Designing an antibody Fv against a Myxococcales DUF493 family protein

Target, a DUF493 family protein from a Myxococcales bacterium: MTSTPTPPHPRTAPSRDALLAVHDFPGEFIIKVFGPGPEQSDFNTRAAALAREVIRDEARITTRERVTPSGAKVCVTLEMHVLTVEEVEQVYARLYTLRDLLMIL

Starting Fv, numbered sequentially along each chain: VH: QVQLVESGPALVKPTQTLTLTCSFSGFSKKTSGYTISWIRQPPGKALEWLALISGAGIKEYSSSLKTRLTISKDTSKSQVVLTMTNMDPVDTATYYCAREDNRHDHITLDLDLWGRGTLVTVSS VL: QPVLTQPPSASGTPGQRVTISCSGSSSIIGDSEISWYQQVPGTAPKLLIYGNFDQLSGVPDRFSGSKSATSASLAISGLQSEDEADYYCAALDLSDSFDVVFGGGTKLTVL

This is the structural model for those sequences.
């Protein structure tokens, strides 16, 4: 097993209490994931696959990509219909295993 | 209907800690799609980004100022709070909060709604 | 010192087309998408252009954006007196650390 490198800028994990206070479950949830572009990596495919390991119903997740004009970076947008706060927590936890992750929002 | 309002204005002394709140209204509690940023502008000078907090509570800070900044969300009051330590006269500026709608997938922060700004003066 | 360089001023007469440039390294300009903001003196900035080319709803069609590997431009056609303002470009810097960077700003005068 390869270890996951620490991201250049460690990110805060989502807070369960904050999520429950502000969001209804079930509900809609959007995550933007930034990383190296598809000509230089498979980051986009890995990010989408990790989210779909948690949100297995294809009807509950749409993934979109936007690549910078240079091709150097990609934003993978995960639009999800989540059933529980645990699903959000699990998606973030999976996405933080991406060693080439630049940013999550 | 959707609004952002910064607290203040404020007068602080050098070395004191500044605390600003950004109150927002008209936002749906059922949407996770807003990221709130703080931006400042010294008189007659350019805009400078300070920090952001996403709907899920993910935080980022300006690399040059990160040791002085803390951003948090007060979920009970629909507020975002910025704290900046060790204030100096050069930190005198108008401070803005602004939002980005995360439903856009562009490789940028599109700050499509801004507060009116609040003047913070650091005395000598 | 801003990472994105803009001319400090620009001018035009009503009806003219004016462009405002924003230059920087290919690792900033090329690796990000550019937003443009208008700031009328005494007011908060307003987003005009995002994603290099896209107008925010309610922004007149006469505002447009363009971009190359190291430069972006805001063009204003059919210049009007109300266009007199400061204009800022903005980008993400995702190289080592996350930062939002603004250009130094351009003061547009309508003659």

All structures and outcomes here are computed predictions, not measurements.

Trial 1. Would heavy-chain S32→P and I58→V hurt the binder's grip on the target? Result: No, predicted binding holds steady, and neither is kept. In CDR-H1, proline lies against target E28 and F29 but cannot supply serine's hydrogen bond to the I30 backbone. In CDR-H2, the shorter valine only grazes target Y92.

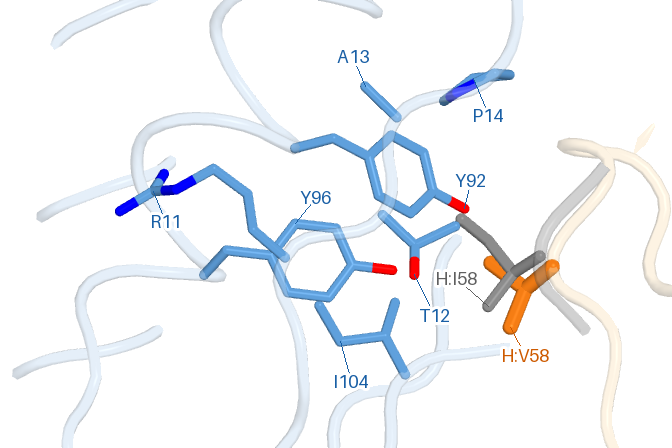
Heavy-chain I58→V near target Y92, Y96 and I104, with the old side chain gray, the new one orange and target residues blue. Here and below, any dashes link polar atoms that lie close in one sampled model; the discussion ignores those that don't recur across predictions.

Trial 2. With heavy-chain N102→I and light-chain S32→T, is binding tightened or loosened? Result: Tightened, in the model, and both carry forward. CDR-H3 position 102 still rests on target K32 but loses its backbone hydrogen bond there, while light-chain 32 stays peripheral. The contacts do not explain the gain.

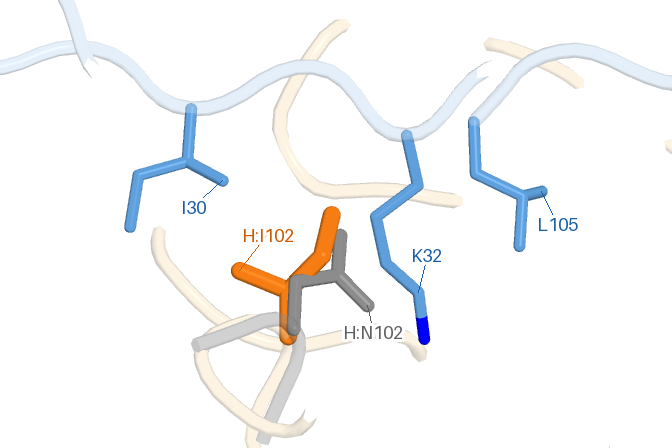
Heavy-chain N102→I near target I30, K32 and L105.

Trial 3. How would heavy-chain A56→T and light-chain D31→W change the interaction? Result: They are predicted to weaken it greatly. Threonine in CDR-H2 adds a hydrogen bond to target Y92. In CDR-L1, tryptophan lies against target F34, T68 and K73, giving up aspartate's S70 hydrogen bond and K73 salt bridge. Its bulk may suit this polar loop poorly, though heavy-chain K59 also loses target T12.

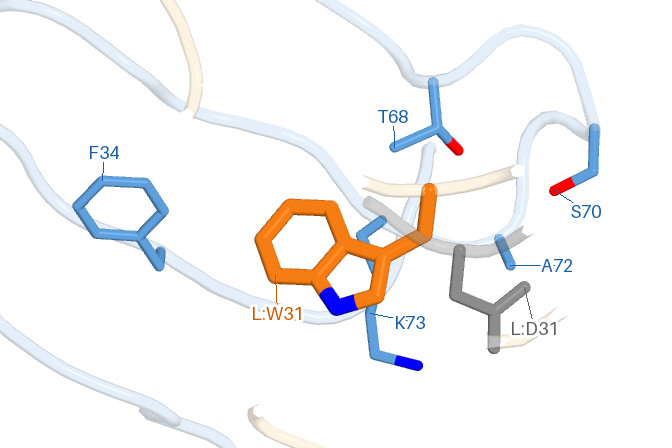
Light-chain D31→W among target F34, T68, S70 and K73.

Trial 4. Is the variant with heavy-chain S32→I and light-chain L94→Q a stronger binder than the best design so far? Result: No, it is predicted to be weaker. Isoleucine lacks the hydroxyl that here bonds to the target's V22 backbone. In CDR-L3, glutamine keeps leucine's contact with target K73 but is more polar. Either could be responsible.

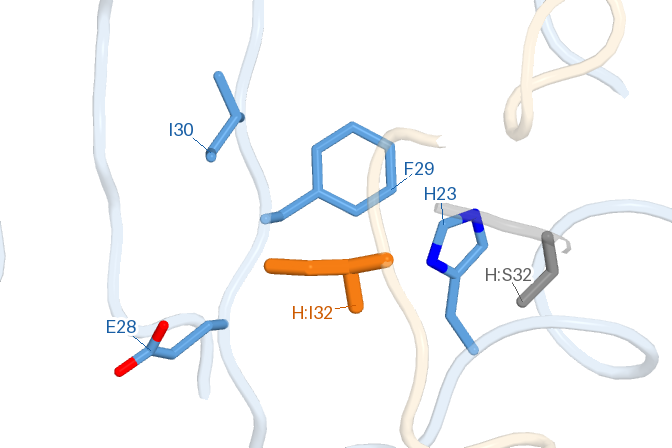
Heavy-chain S32→I near target H23, F29 and I30, with the old binder laid onto the new pose.

Trial 5. Would light-chain D31→N loosen the binder's hold? Result: No, modelled binding is about the same, and D31 stays. The neutral amide keeps the hydrogen bond to target S70 and still touches K73, though without a salt bridge. The charge appears dispensable in this design.

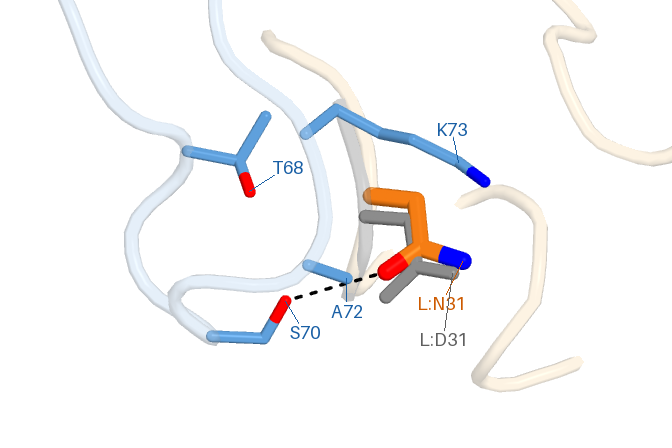
Light-chain D31→N beside target S70, A72 and K73.

Trial 6. Do heavy-chain K59→R and light-chain N52→L tighten or loosen binding? Result: Seemingly neither, by prediction, so neither is kept. In CDR-H2, arginine loses the backbone hydrogen bond to target T12, while leucine in CDR-L2 reaches target R66. These changes may cancel, or both may matter little.

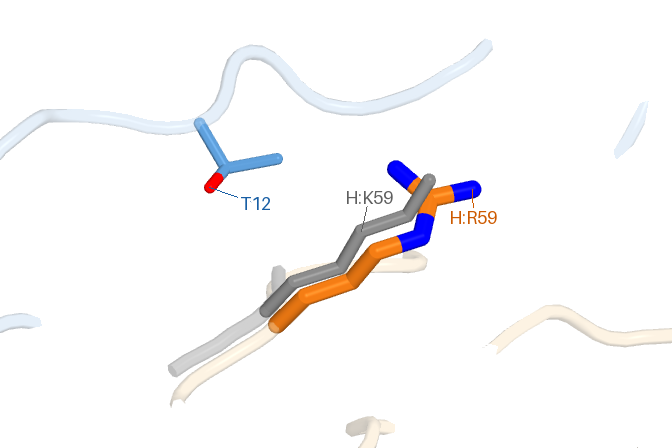
Heavy-chain K59→R beside target T12.

Trial 7. How would heavy-chain E60→D, I102→N and H104→N, with light-chain F53→D, affect the interaction? Result: They are expected to leave it much as it is, and none is kept. The shorter D60 loses target M103, and light-chain 53 makes no lasting contact either way. N102 still touches target K32, and N104 keeps its bond to K32, probably because that bond uses the binder's backbone.

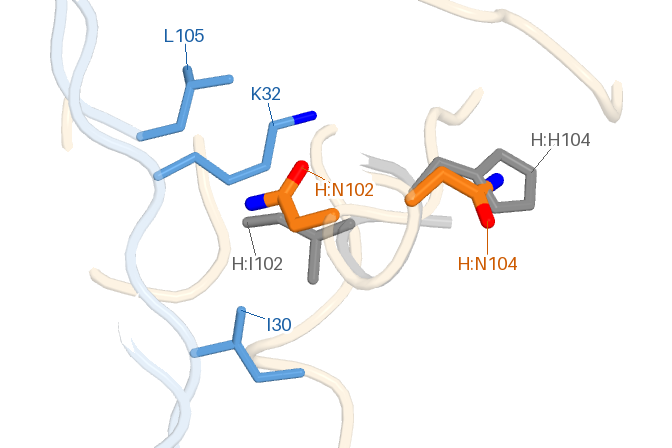
Heavy-chain I102→N and H104→N near target I30 and K32.

Trial 8. Do heavy-chain R103→S and light-chain G30→V, E33→V and N52→K make a stronger binder? Result: No, a weaker one in the model. Serine in CDR-H3 gives up arginine's packing against target I30 and the backbone bond to R64. V33 in CDR-L1 cannot form the salt bridge to target R66, and K52 makes no stable contact. These losses plausibly outweigh V30's closer fit to target S70.

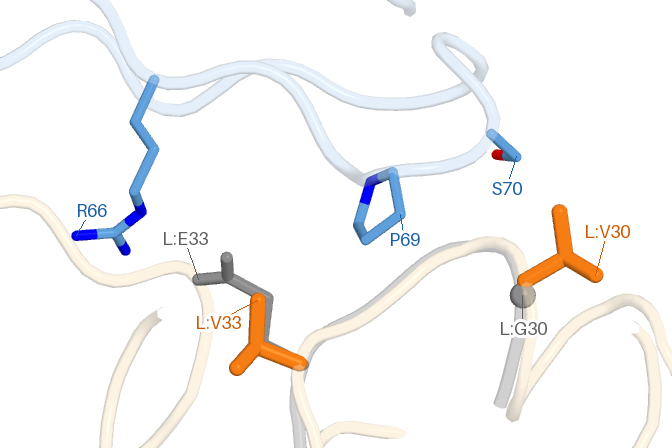
Light-chain G30→V and E33→V near target R66, P69 and S70.

Trial 9. Would heavy-chain I107→V hurt the grip? Result: No, predicted binding is essentially unchanged, and I107 stays. One carbon smaller, this CDR-H3 side chain loses target V74 but still meets F34, T68 and C75. Either branched hydrophobic residue seems to cover the patch adequately.

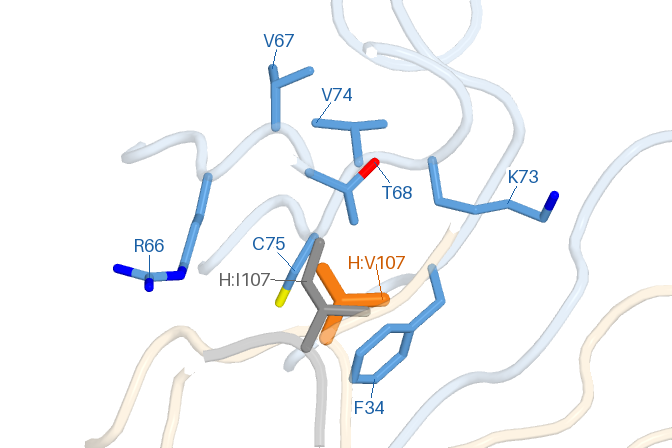
Heavy-chain I107→V against target F34, T68, V74 and C75.

Trial 10. With light-chain L94→F, is binding tightened or loosened? Result: Tightened, according to the prediction, and F94 carries forward. Leucine touches only target K73, whereas the ring also reaches F34, L102 and M103 on the target's strands. Covering more of this hydrophobic surface is the likely benefit. Heavy-chain D105 also gains a hydrogen bond to target T77.

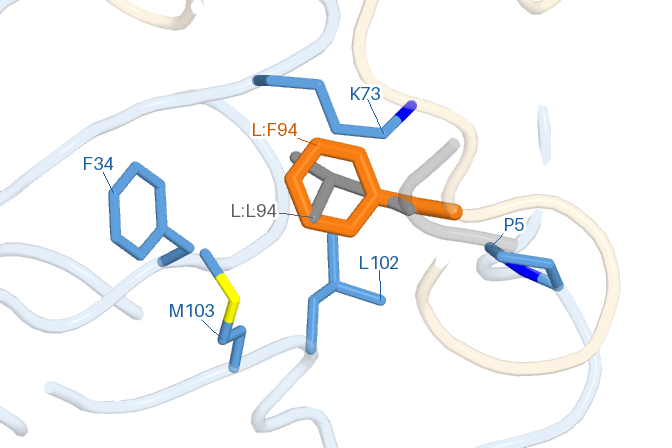
Light-chain L94→F among target F34, K73, L102 and M103.

Trial 11. How would heavy-chain K30→H and light-chain E33→I change the interaction? Result: They are predicted to weaken it greatly. Histidine in CDR-H1 gains a hydrogen bond to target D24, but isoleucine abandons the R66 salt bridge, and heavy-chain D105 slips off R66 too. Leaving that arginine unpaired is a plausible cause, though the substitution is not tested alone.

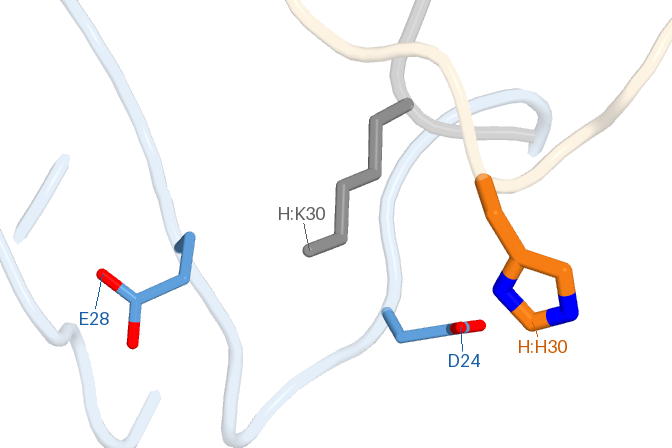
Heavy-chain K30→H near target D24 and E28.

Trial 12. Is the heavy-chain E60→D and H106→Y variant stronger than the best design so far? Result: No, it is computed to be equivalent and is not kept. D60 draws back from target M103, and tyrosine in CDR-H3 only brushes R66, where histidine rested. Neither contact appears essential.

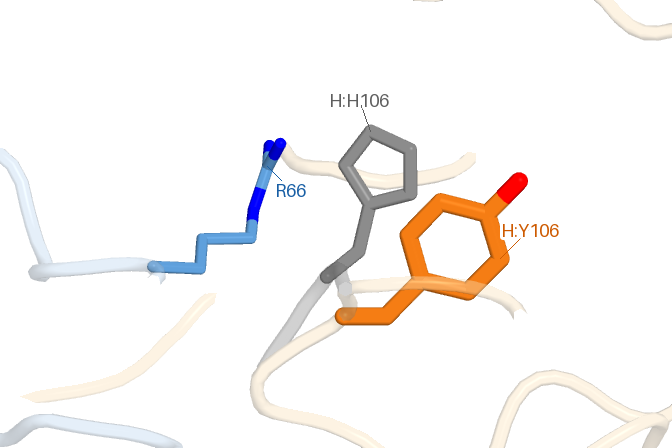
Heavy-chain H106→Y beside target R66.

Trial 13. Would heavy-chain I102→T and light-chain F94→L hurt the grip? Result: Yes, predicted binding weakens. Threonine hardly reaches target K32, and leucine keeps K73 but surrenders F34, L102 and M103. Since leucine undoes the gain isolated in trial 10, it is the likelier cause.

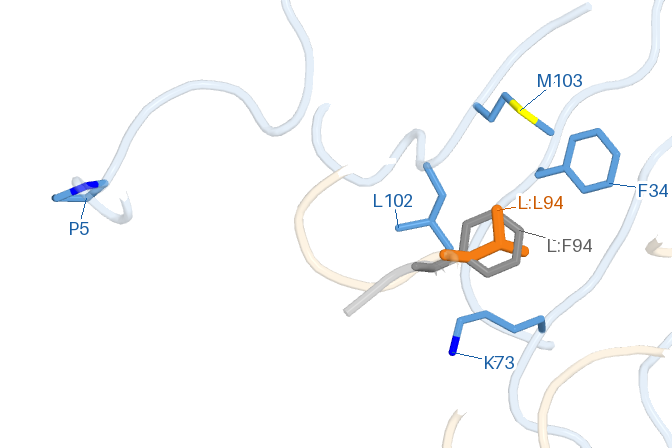
Light-chain F94→L among target F34, K73, L102 and M103.

Trial 14. With heavy-chain G55→D and A56→R, plus light-chain D31→S and E33→Y, is binding tightened or loosened? Result: Loosened, in the model. In CDR-H2, D55 bonds to target H23, and R56 stretches across L19, F29 and L105 while bonding to Y92. However, the light chain loses its salt bridges to target K73 and R66, although Y33 still hydrogen-bonds to R66. The new contacts apparently fail to compensate, and a charged R56 may sit poorly among hydrophobic residues.

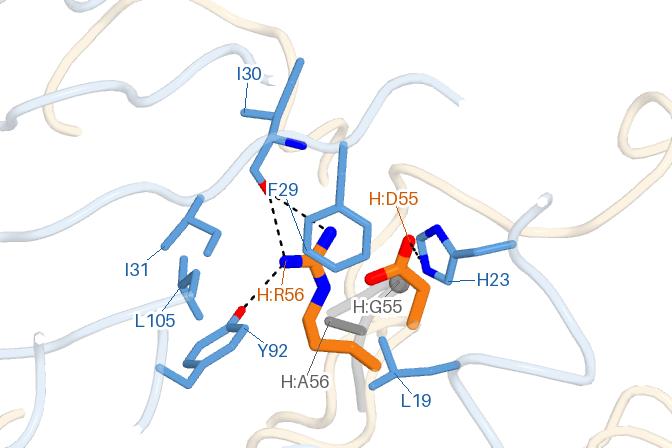
Heavy-chain A56→R and G55→D near target L19, H23, F29 and Y92.

Trial 15. How would heavy-chain K29→T, I102→D and I107→V, with light-chain E33→D, change the interaction? Result: They are predicted to strengthen it, and all carry forward. D33 keeps the salt bridge to target R66 on a shorter side chain, and V107 retains F34, T68 and K73. T29 gives up a salt bridge to target D24, and D102 only skirts K32. Added negative charge near that lysine might help, but the contacts do not account for the gain.

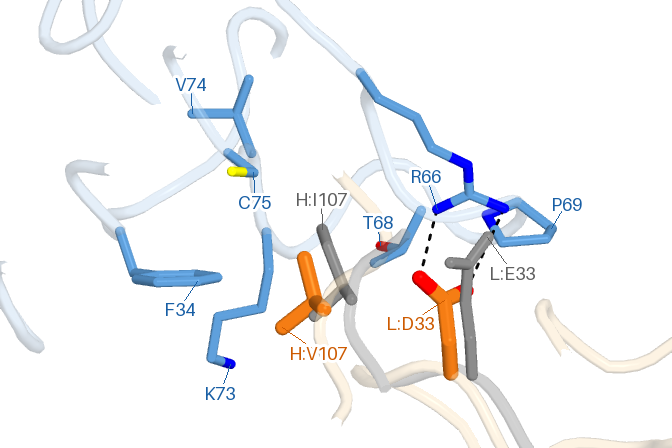
Heavy-chain I107→V and light-chain E33→D near target F34, R66, T68 and K73.

Trial 16. Do heavy-chain T31→N and light-chain F98→R make a stronger binder? Result: No, an equivalent one by prediction, so neither is kept. N31 in CDR-H1 gains hydrogen bonds to target H23 and D24, perhaps offset as heavy-chain S32 loses F29 and I30. In CDR-L3, arginine lies against target M103 as phenylalanine did.

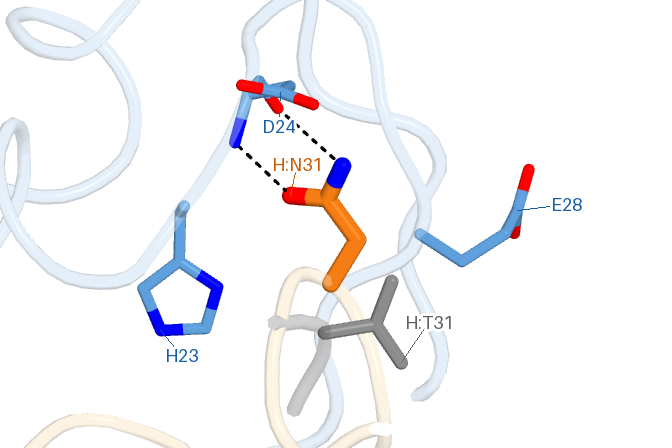
Heavy-chain T31→N near target H23, D24 and E28.

Trial 17. Would light-chain D31→N hurt the binder's grip? Result: Yes, it is predicted to weaken binding. Asparagine still touches target A72 and K73 but loses the K73 salt bridge and the backbone bond to T68. In trial 5 the same substitution was tolerated and kept a hydrogen bond to S70, so its cost seems to depend on the surrounding design.

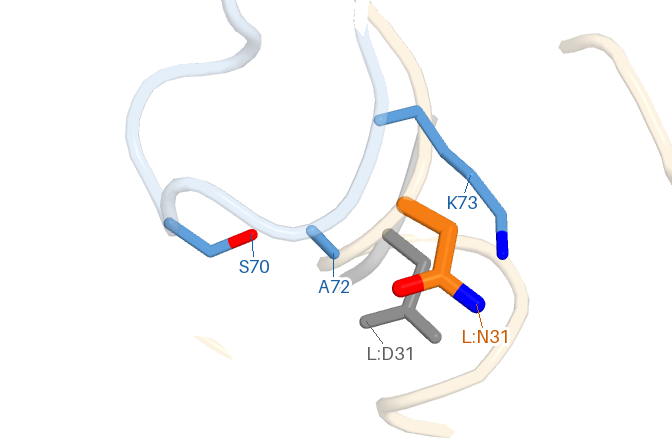
Light-chain D31→N beside target S70, A72 and K73.

The best design overall comes from trial 15. It carries heavy-chain K29→T, N102→D and I107→V, and light-chain S32→T, E33→D and L94→F. It is predicted to bind far better than the start, through a confidently modelled interface.

Final design: VH: QVQLVESGPALVKPTQTLTLTCSFSGFSTKTSGYTISWIRQPPGKALEWLALISGAGIKEYSSSLKTRLTISKDTSKSQVVLTMTNMDPVDTATYYCAREDDRHDHVTLDLDLWGRGTLVTVSS VL: QPVLTQPPSASGTPGQRVTISCSGSSSIIGDTDISWYQQVPGTAPKLLIYGNFDQLSGVPDRFSGSKSATSASLAISGLQSEDEADYYCAALDFSDSFDVVFGGGTKLTVL

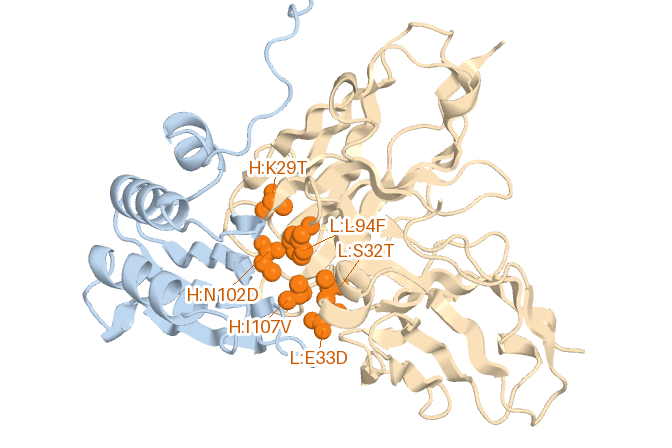
The final complex, with the target pale blue, the binder pale orange and side chains that differ from the start as orange spheres.

The predictions favor acidic side chains facing the target's basic residues: light-chain D31 at K73, light-chain D33 or E33 at R66, and heavy-chain E100 and D105 at K32 and R64. The heavy-chain pair persists from start to finish but is never varied. CDR-H3 also holds target R64 and K32 through backbone bonds from R103 and H104.

They also favor hydrophobic cover nearby: phenylalanine at light-chain 94, against target K73 and L102, and valine or isoleucine at heavy-chain 107, against F34 and T68. Heavy-chain 102 shows no clear preference.

Avoid uncharged residues at light-chain 33, tryptophan at light-chain 31, and residues larger than alanine at heavy-chain 56. Every such variant is predicted to bind more weakly, although each also carries other substitutions. Keep the charge at light-chain 31, which the model favors in the final design.